# A Helical Minibinder for Type-4 Uracil-DNA Glycosylase

The target is a bacterial type-4 uracil-DNA glycosylase, a repair enzyme that removes uracil from DNA. The site considered here combines its N-terminal helix and neighboring loops with helical, loop and strand residues from much later in the chain.

Target sequence: MIEIENILRNELNTGEKELIYDPVVSQVSRDSHAELNELEKSIQGCSLCKLHTHRTNLVFGDGNPNAELMFIGEGPGADEDFQGKPFVGRAGKLLDRIIAAMGFDRKDVYIGNIVKCRPPDNRTPEADEILACSPVIFKQIKIIKPKVICCLGLPAAQTILKTNQPMKSLRGKFFNFGGIKVLPTYHPAYVLRNPNIARPLVWEDVQKIMDLFGKKKQ

The binder has 67 residues and presents two helices to this surface.

Starting binder sequence: QSPAERYAELAELKQELIEIILDLLSRWTAVEEAKDKDPALAADYERQIANYIEQFMAPVTEMIMLQ

Folding the sequences together gives this model.
Amino acid sequence: MIEIENILRNELNTGEKELIYDPVVSQVSRDSHAELNELEKSIQGCSLCKLHTHRTNLVFGDGNPNAELMFIGEGPGADEDFQGKPFVGRAGKLLDRIIAAMGFDRKDVYIGNIVKCRPPDNRTPEADEILACSPVIFKQIKIIKPKVICCLGLPAAQTILKTNQPMKSLRGKFFNFGGIKVLPTYHPAYVLRNPNIARPLVWEDVQKIMDLFGKKKQ
Amino acid sequence: QSPAERYAELAELKQELIEIILDLLSRWTAVEEAKDKDPALAADYERQIANYIEQFMAPVTEMIMLQ
């Protein structure tokens, strides 16, 4: 509760500036690569939520700044925190295989998480941490302008779609986010723990994305 | 409605929602610190706070997308 109060008081101070006649200056974006670099630079050293105290590296995201397909997970694990890159551990390697099976290269998509700092013991991010950090993933979405977002796991799906529905109700369906198609599916870490049940379901879900891009099933 | 007018409308809504959540946090704190705690009232404030936080994220998200 104290963290929520601090986050909101900080937002109120920024909003007060907006109200007192400093209108948002719309700058013509020259390219997404430059805008993403500026955004990443602007959040280096971030201390807006308690996750900053234990991170080794802020894990901003990685991939094609003009990607048509974006994958959004929950948050960094140990390997991601150490390397400063998203999805590089065991779950990340499974995601690479899924992307390849879909007919994409990892370099052609964009991969990120709803929180940018590793939660202690890889716990699920708390509501105040998501409140503080999720504006960054929405700014990345605005810059990249993907056609499709694949949400990996429930925290990512609930954050992007602003819902509290369970994964069973969400997975494998296309939702609309400001003209962007959003498809939730199970997180690769869940697939690793439950391969016989979850692997066929994830494959079923991502084939719907392949259909949108005209990719051949393998 | 112009994008600038919509942005200003959303900024006002965001600030109103922040003020509501901060008031609920103050009330929740008073219940948590009371000698005769009322766990049902505390839980009700917690539920309201969660609901308003969800509402707060909608204007924030739309303001980002308008830029």
């Amino acid at each position: 509760m104290i963290e929520i109060e601090n986050i909101l008081r900080n937002e109120l101070n920024t909003g007060e500036k907006e109200l007192i006649y400093d209108p948002v200056v719309s700058q013509v974006s020259r390219d997404s690569h430059a805008e993403l670099n500026e955004l990443e630079k602007s959040i280096q050293g971030c201390s807006l939520c308690k996750l900053h105290t234990h991170r080794t590296n802020l894990v901003f995201g990685d991939g094609n700044p003009n990607a048509e397909l974006m994958f959004i997970g929950e948050g960094p694990g140990a390997d991601e925190d150490f390397q400063g890159k998203p999805f590089v551990g065991r779950a990340g390697k499974l995601l690479d295989r899924i992307i390849a099976a879909m007919g994409f290269d990892r370099k052609d998509v964009y991969i990120g998480n709803i929180v940018k700092c590793r939660p202690p013991d890889n716990r699920t991010p708390e509501a105040d941490e998501i409140l503080a950090c999720s504006p960054v993933i929405f700014k990345q979405i605005k810059i990249i302008k993907p056609k499709v977002i694949c949400c990996l796991g429930l925290p990512a799906a609930q954050t992007i779609l602003k819902t509290n529905q369970p994964m069973k109700s969400l997975r494998g369906k296309f939702f609309n986010f400001g003209g962007i198609k959003v498809l939730p599916t199970y997180h690769p870490a869940y697939v690793l723990r439950n391969p016989n049940i979850a692997r066929p379901l994830v494959w079923e879900d991502v084939q719907k994305i392949m259909d949108l891009f005209g990719k051949k099933k393998q | 409605q112009s994008p600038a007018e919509r942005y200003a409308e959303l900024a006002e809504l965001k600030q109103e929602l922040i003020e509501i959540i901060l008031d609920l946090l103050s009330r929740w704190t008073a219940v948590e610190e009371a000698k005769d705690k009322d766990p049902a009232l505390a839980a009700d404030y917690e539920r309201q706070i969660a609901n308003y936080i969800e509402q707060f994220m909608a204007p924030v998200t739309e303001m980002i997308m308008l830029q």

Binder helix 1 runs along target residues M1, E5, L8, E11 and L12, while helix 2 reaches target L131, F138, K142, K162 and F177. All structures and binding effects described here are computed predictions rather than measurements. Each design is made from the current lead, the best sequence up to that point, and is compared with it.

## Helix 1 and the target's N-terminal segment

If the binder takes on Q15R, its engagement with the target will likely be enhanced. The original glutamine rests against target L12 and L19. Arginine keeps the first contact, gives up the second and forms a salt bridge with target E16. Elsewhere, binder P3 meets target Y21, and binder K14 loses its salt bridge to target E18. A positive side chain plausibly suits this acidic stretch, and the design becomes the current lead.

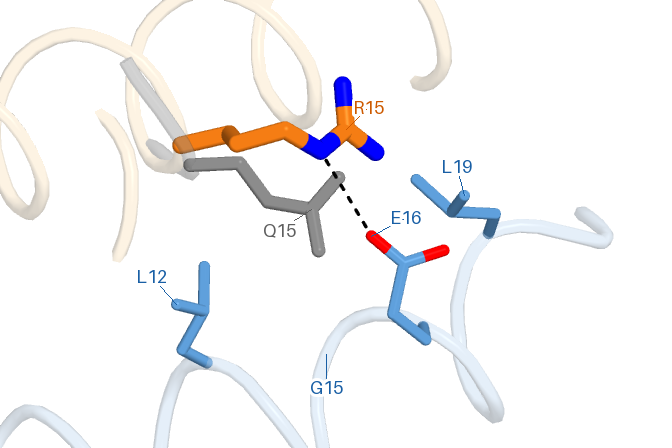
Q15R beside target L12, E16 and L19, with the old side chain in gray, the new one in orange and target residues in blue. Here and below, any dashes link polar atoms that lie close in one sampled model; the text counts only contacts that most of the models share.

Binding after the combined mutations P3M, A4Y and R15W is predicted to be far weaker. In the lead, binder P3 and A4 both touch target Y21, and binder R15 pairs with target E16. The variant has no reliable modelled pose. Added bulk at the helix tip and loss of the charge pair are both possible causes, but they cannot be separated. The lead is unchanged.

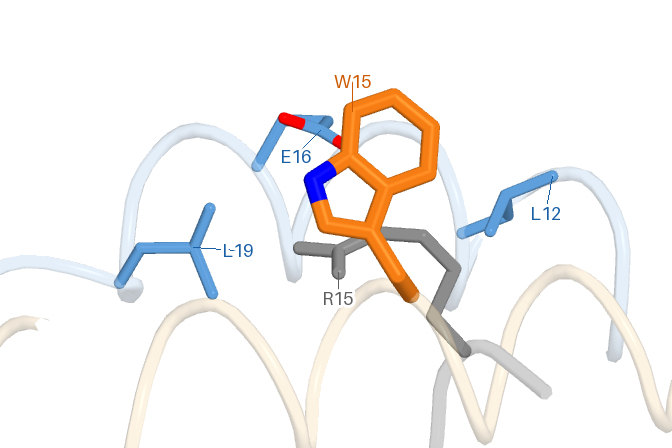
R15W overlaid on the earlier design's pose, near target L12, E16 and L19.

Scoring L25I suggests better binding to the target. Leucine at this position contacts target M1 and E5, and isoleucine keeps both while adding target I4. The two side chains are the same size but branch at different carbons, so the gain probably reflects a closer match of shape. The mutation is carried forward.

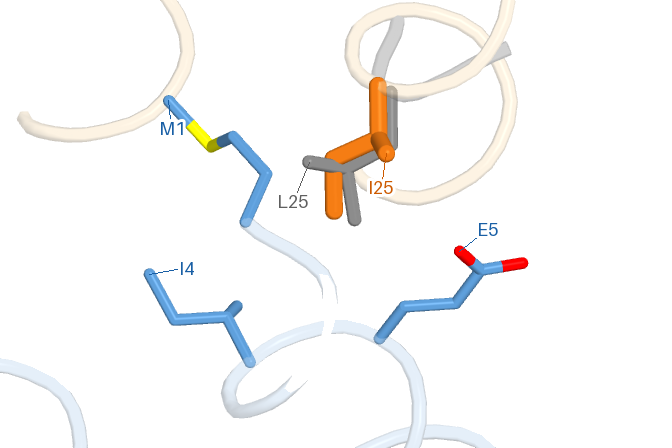
L25I with target M1, I4 and E5.

In the computational screen, I21Y is predicted to weaken binding greatly. Binder I21 lies against target L8, an aliphatic pairing, whereas the tyrosine variant cannot be placed with confidence. A large ring with a polar tip may not fit the space that isoleucine occupies. The lead keeps I21.

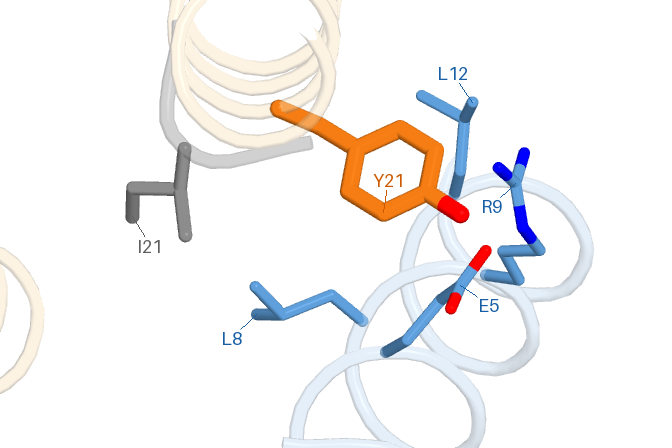
I21Y superimposed on the earlier pose, among target E5, L8, R9 and L12.

## The rim of the interface

Predicted binding after L66Y is sharply reduced. Binder L66, near the end of helix 2, only grazes target Y21 and S26, yet with tyrosine there the model finds no dependable arrangement of the complex. Such faint contacts do not explain so large an effect. The mutation is dropped.

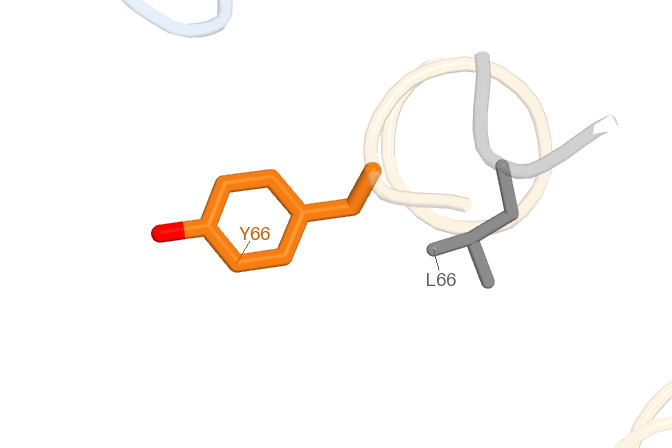
L66Y laid onto the earlier pose, with no target residue close enough to be drawn.

With E19Y, the binder will likely engage the target more strongly. The glutamate, on helix 1, has no steady partner, while tyrosine lies against target L12. The new contact may contribute, but so may the removal of a negative charge near target E16. This design becomes the current lead.

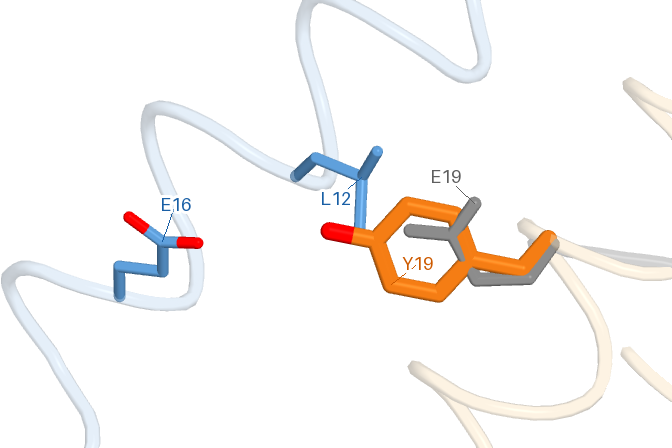
E19Y next to target L12 and E16.

## The middle of helix 2

Binding after I53L is expected to be much weaker. Isoleucine touches target I4, but leucine in this design holds no consistent contact with the target. Binder L22 gains a contact with target L8, apparently without making up the difference. With these neighbors, the altered branching seems to cost a useful hydrophobic contact, and the lead stays as it is.

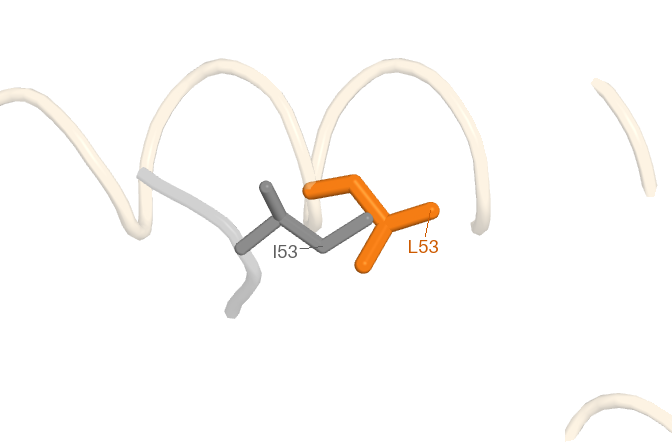
I53L with the old binder laid onto the new pose and no target residue near enough to be drawn.

Scoring E54M suggests far poorer binding. Binder E54 only brushes the target loop formed by K162, T163 and N164, and the methionine variant yields no trustworthy pose. These marginal contacts leave the cause unclear. The design is set aside.

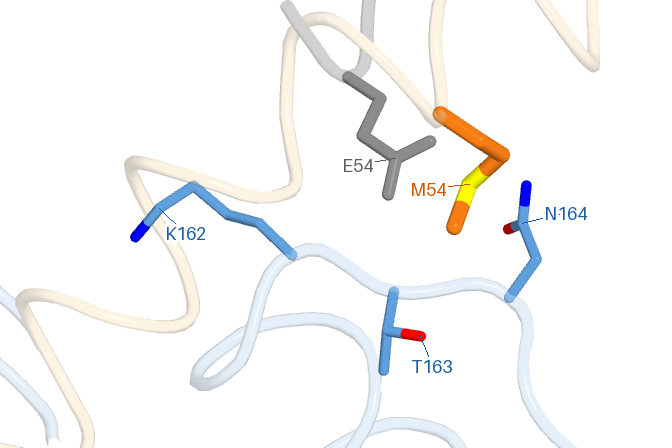
E54M overlaid on the earlier pose, beside target K162, T163 and N164.

In the screen, E54Q is predicted to leave binding about unchanged. Glutamine settles against target K162 and T163, which glutamate hardly reaches, but the closer contact brings no clear benefit. Since a neutral amide serves equally well, the negative charge appears dispensable, and its loss alone is unlikely to explain the methionine result. The current lead is retained.

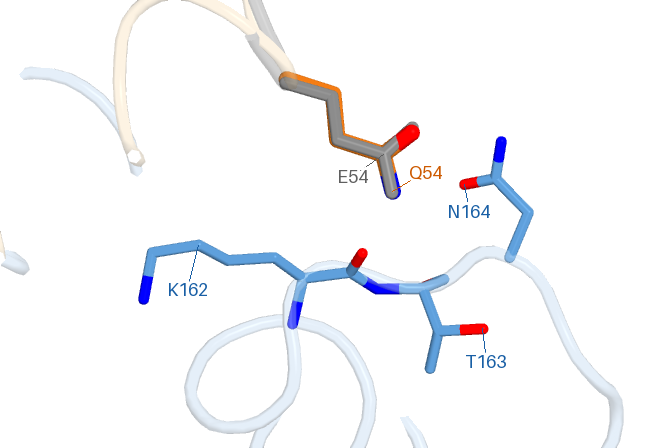
E54Q with target K162, T163 and N164.

Binding to the target after I53L, E54M and F56Y together is, by prediction, improved. Binder L53 now contacts target L131 as well as I4, and binder M54 lies against target K162 and T163. Binder Y56 keeps the phenylalanine's contacts with target L8 and L131 but loses the one with target E11. Nearby, binder T61 gains a hydrogen bond to target K162. All three mutations enter the lead.

Two of these mutations are strongly unfavorable alone, so their effects do not simply add. One interpretation is that the three side chains together let helix 2 seat a little differently. F56Y is not tested by itself, and the gain must be assigned to the combination.

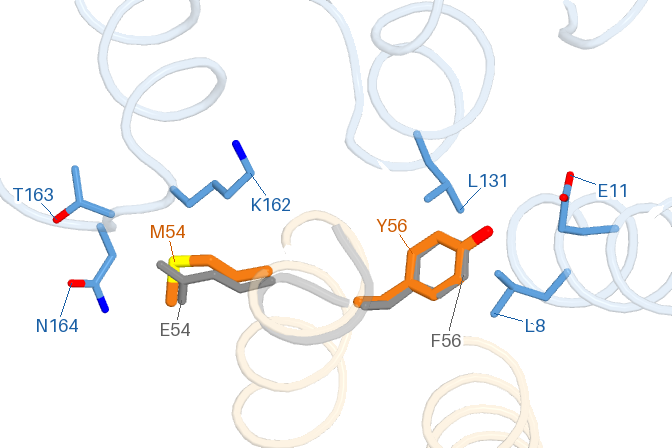
F56Y and E54M with target L8, E11, L131, K162, T163 and N164.

## Around the target's first residue

If the binder takes on W28N, its engagement will likely be severely impaired. Binder W28, on helix 1, lays its broad ring against target M1, and the asparagine variant has no well-defined pose. Aromatic rings are good partners for methionine, and a small polar amide probably cannot supply the same surface. Tryptophan stays.

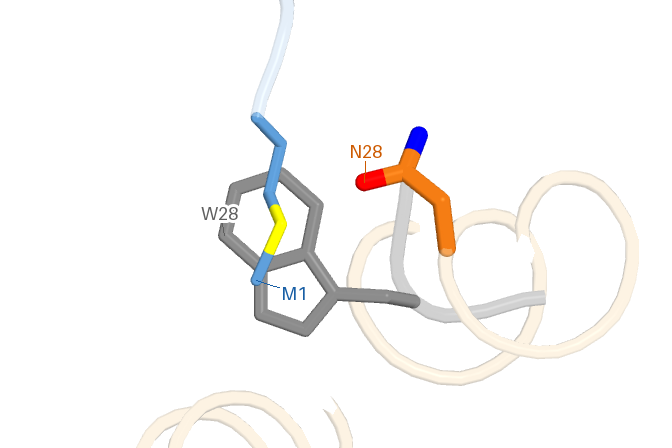
W28N superimposed on the earlier pose, next to target M1.

Binding after E46V is computed to be far weaker. Binder E46 touches the same target M1 from helix 2, and with valine the complex is no longer reliably modelled. Valine is shorter and less favorable in a helix, so either reach or helix stability may suffer, though the single contact does not settle the matter. The lead keeps E46.

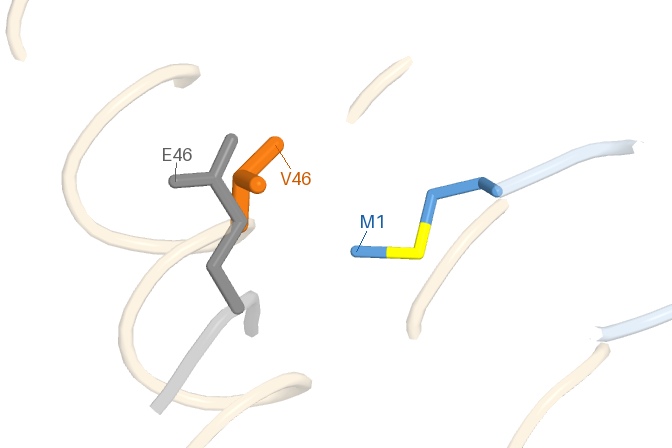
E46V laid onto the earlier pose, with target M1.

## Contacts near the binder's termini

Scoring M65F suggests much poorer binding to the target. Binder M65, late in helix 2, sits against target K142 and F177. Phenylalanine is also hydrophobic, but the variant finds no convincing placement. A rigid ring may be unable to follow a surface to which flexible methionine adapts. The mutation is not kept.

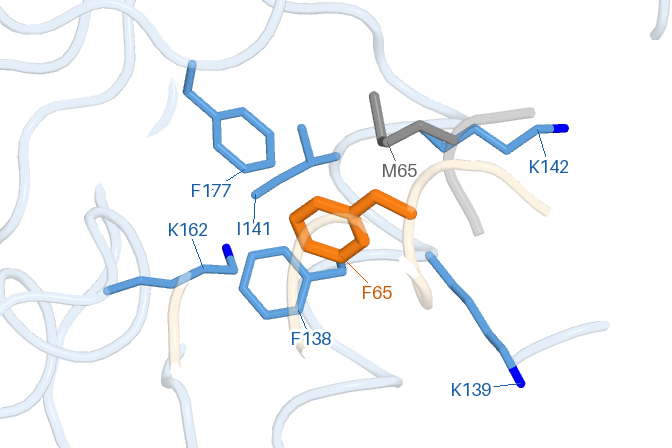
M65F overlaid on the earlier pose, near target F138, I141, K142 and F177.

The screen predicts that Y7Q weakens binding greatly. In the current lead, binder Y7, early in helix 1, rests on target Y21, and with glutamine the binder's position becomes uncertain. Loss of the contact between two aromatic side chains is a reasonable explanation. Y7 remains in the lead.

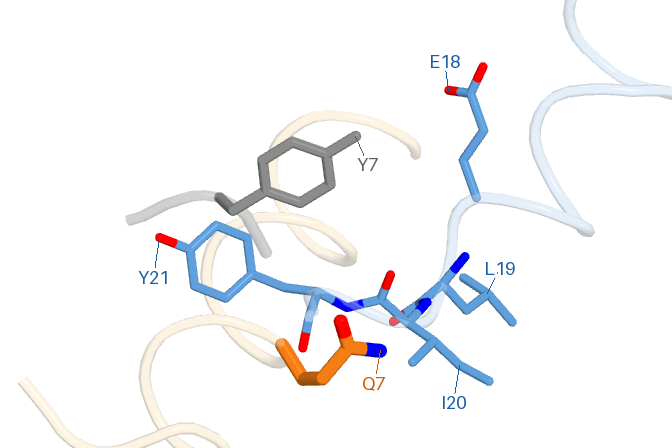
Y7Q superimposed on the earlier pose, beside target E18, L19, I20 and Y21.

Modelled binding after M65D is greatly reduced. Aspartate loses the methionine's contact with target F177 and scarcely reaches target K142. Binder T61 also loses touch with target F177, although binder I64 gains a backbone hydrogen bond to target K142. The nearby lysine might seem to invite an acid, but both substitutions at position 65 point to a need for a long, flexible, nonpolar chain. Methionine is retained.

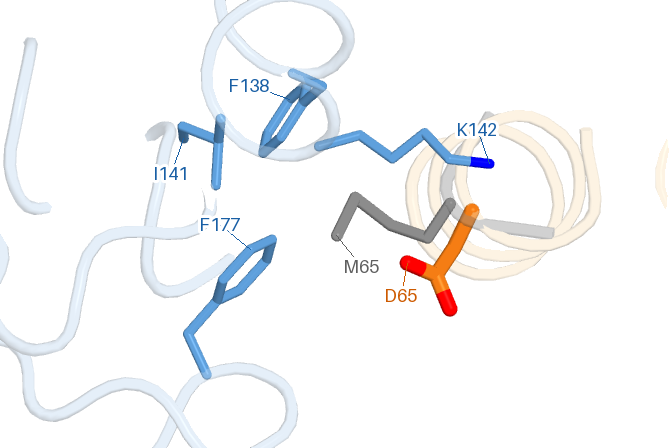
M65D with target F138, I141, K142 and F177.

## The contact faces of both helices

If the binder takes on Y19M, its engagement will likely be preserved. Methionine lacks the tyrosine's steady contact with target L12, and the salt bridge between binder K14 and target E18, present again in the current lead, is lost. Neither interaction therefore seems essential, and the earlier gain from E19Y may owe more to removing glutamate than to adding a ring. The lead keeps Y19.

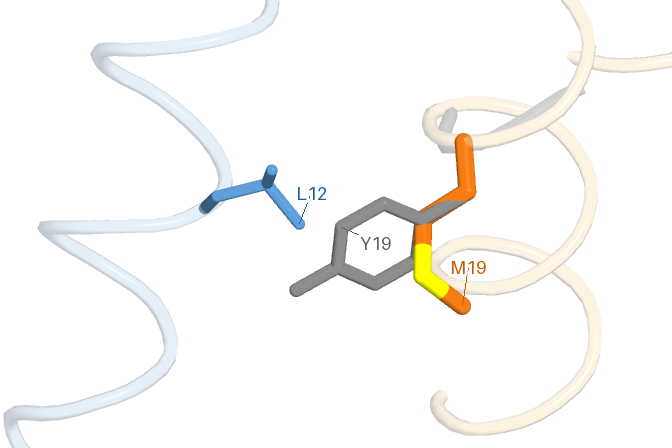
Y19M beside target L12.

Binding after Y7Q, L22E and I64R together is predicted to be far weaker. In the lead, binder Y7 contacts target Y21, binder L22 contacts target E5 and R9, and binder I64 contacts target P135, F138 and K139. The variant puts polar or charged groups at all three positions and gives no credible pose. Y7Q is already very costly alone, so this design says little about the other two mutations. None is adopted.

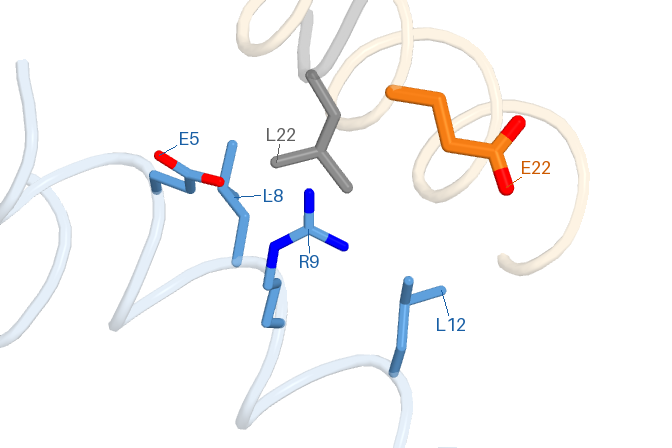
L22E laid onto the earlier pose, among target E5, L8, R9 and L12.

Scoring I64E suggests far poorer binding. Isoleucine fits against target P135, F138 and K139, and the glutamate variant cannot be positioned reliably. Although glutamate could in principle pair with a lysine, the patch probably acts as a nonpolar surface, formed by two rings and the lysine's hydrocarbon stem. The lead keeps I64.

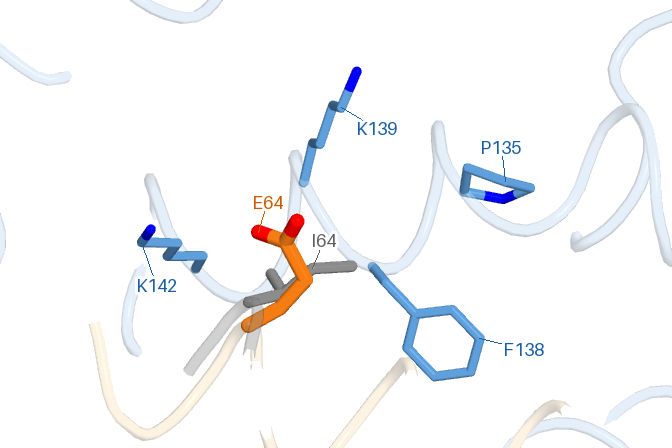
I64E overlaid on the earlier pose, with target P135, F138, K139 and K142.

## The interface as a whole

The best design overall is the lead established by I53L, E54M and F56Y, which also carries Q15R, E19Y and L25I. It is predicted to bind far better than the starting sequence, and its interface is modelled with confidence.

Final binder sequence: QSPAERYAELAELKRELIYIILDLISRWTAVEEAKDKDPALAADYERQIANYLMQYMAPVTEMIMLQ

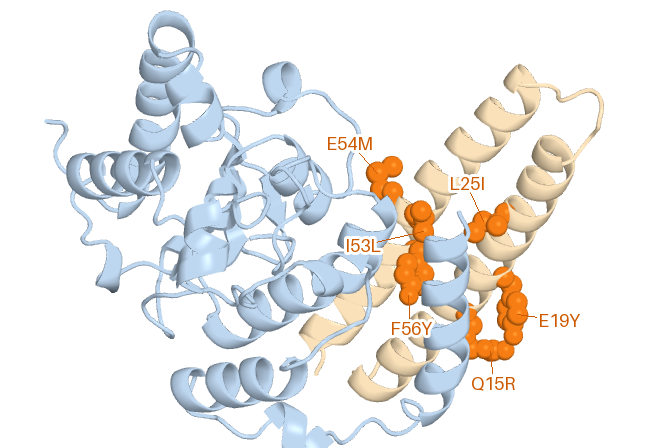
The final complex, with the target in pale blue, the binder in pale orange and side chains that differ from the start as orange spheres.

On helix 1, the predictions favor an aliphatic stripe of binder I18, I21, L22 and I25 along the target's N-terminal helix. Aromatic residues flank it, with binder Y7 on target Y21 and binder W28 on target M1. The target's acidic stretch appears to suit positive or neutral partners. Binder K14 pairs with target E11 and E18, position 19 does better uncharged, and arginine is preferred to glutamine at 15, although its salt bridge is not among the final model's steady contacts.

On helix 2, the predictions favor keeping binder E46 beside target M1 and using binder L53, M54 and Y56 as a set, spanning target I4, L8, L131 and the K162 loop. Binder T61 supplies a hydrogen bond to target K162, while nonpolar binder I64 and flexible M65 cover the patch around target F138 and F177.

The predictions argue against larger rings at binder positions 21, 65 and 66, acids at 64 and 65, valine at 46, and amides in place of the aromatics at 7 and 28. They also caution against introducing L53 or M54 alone, since these side chains are favored only in the combined design.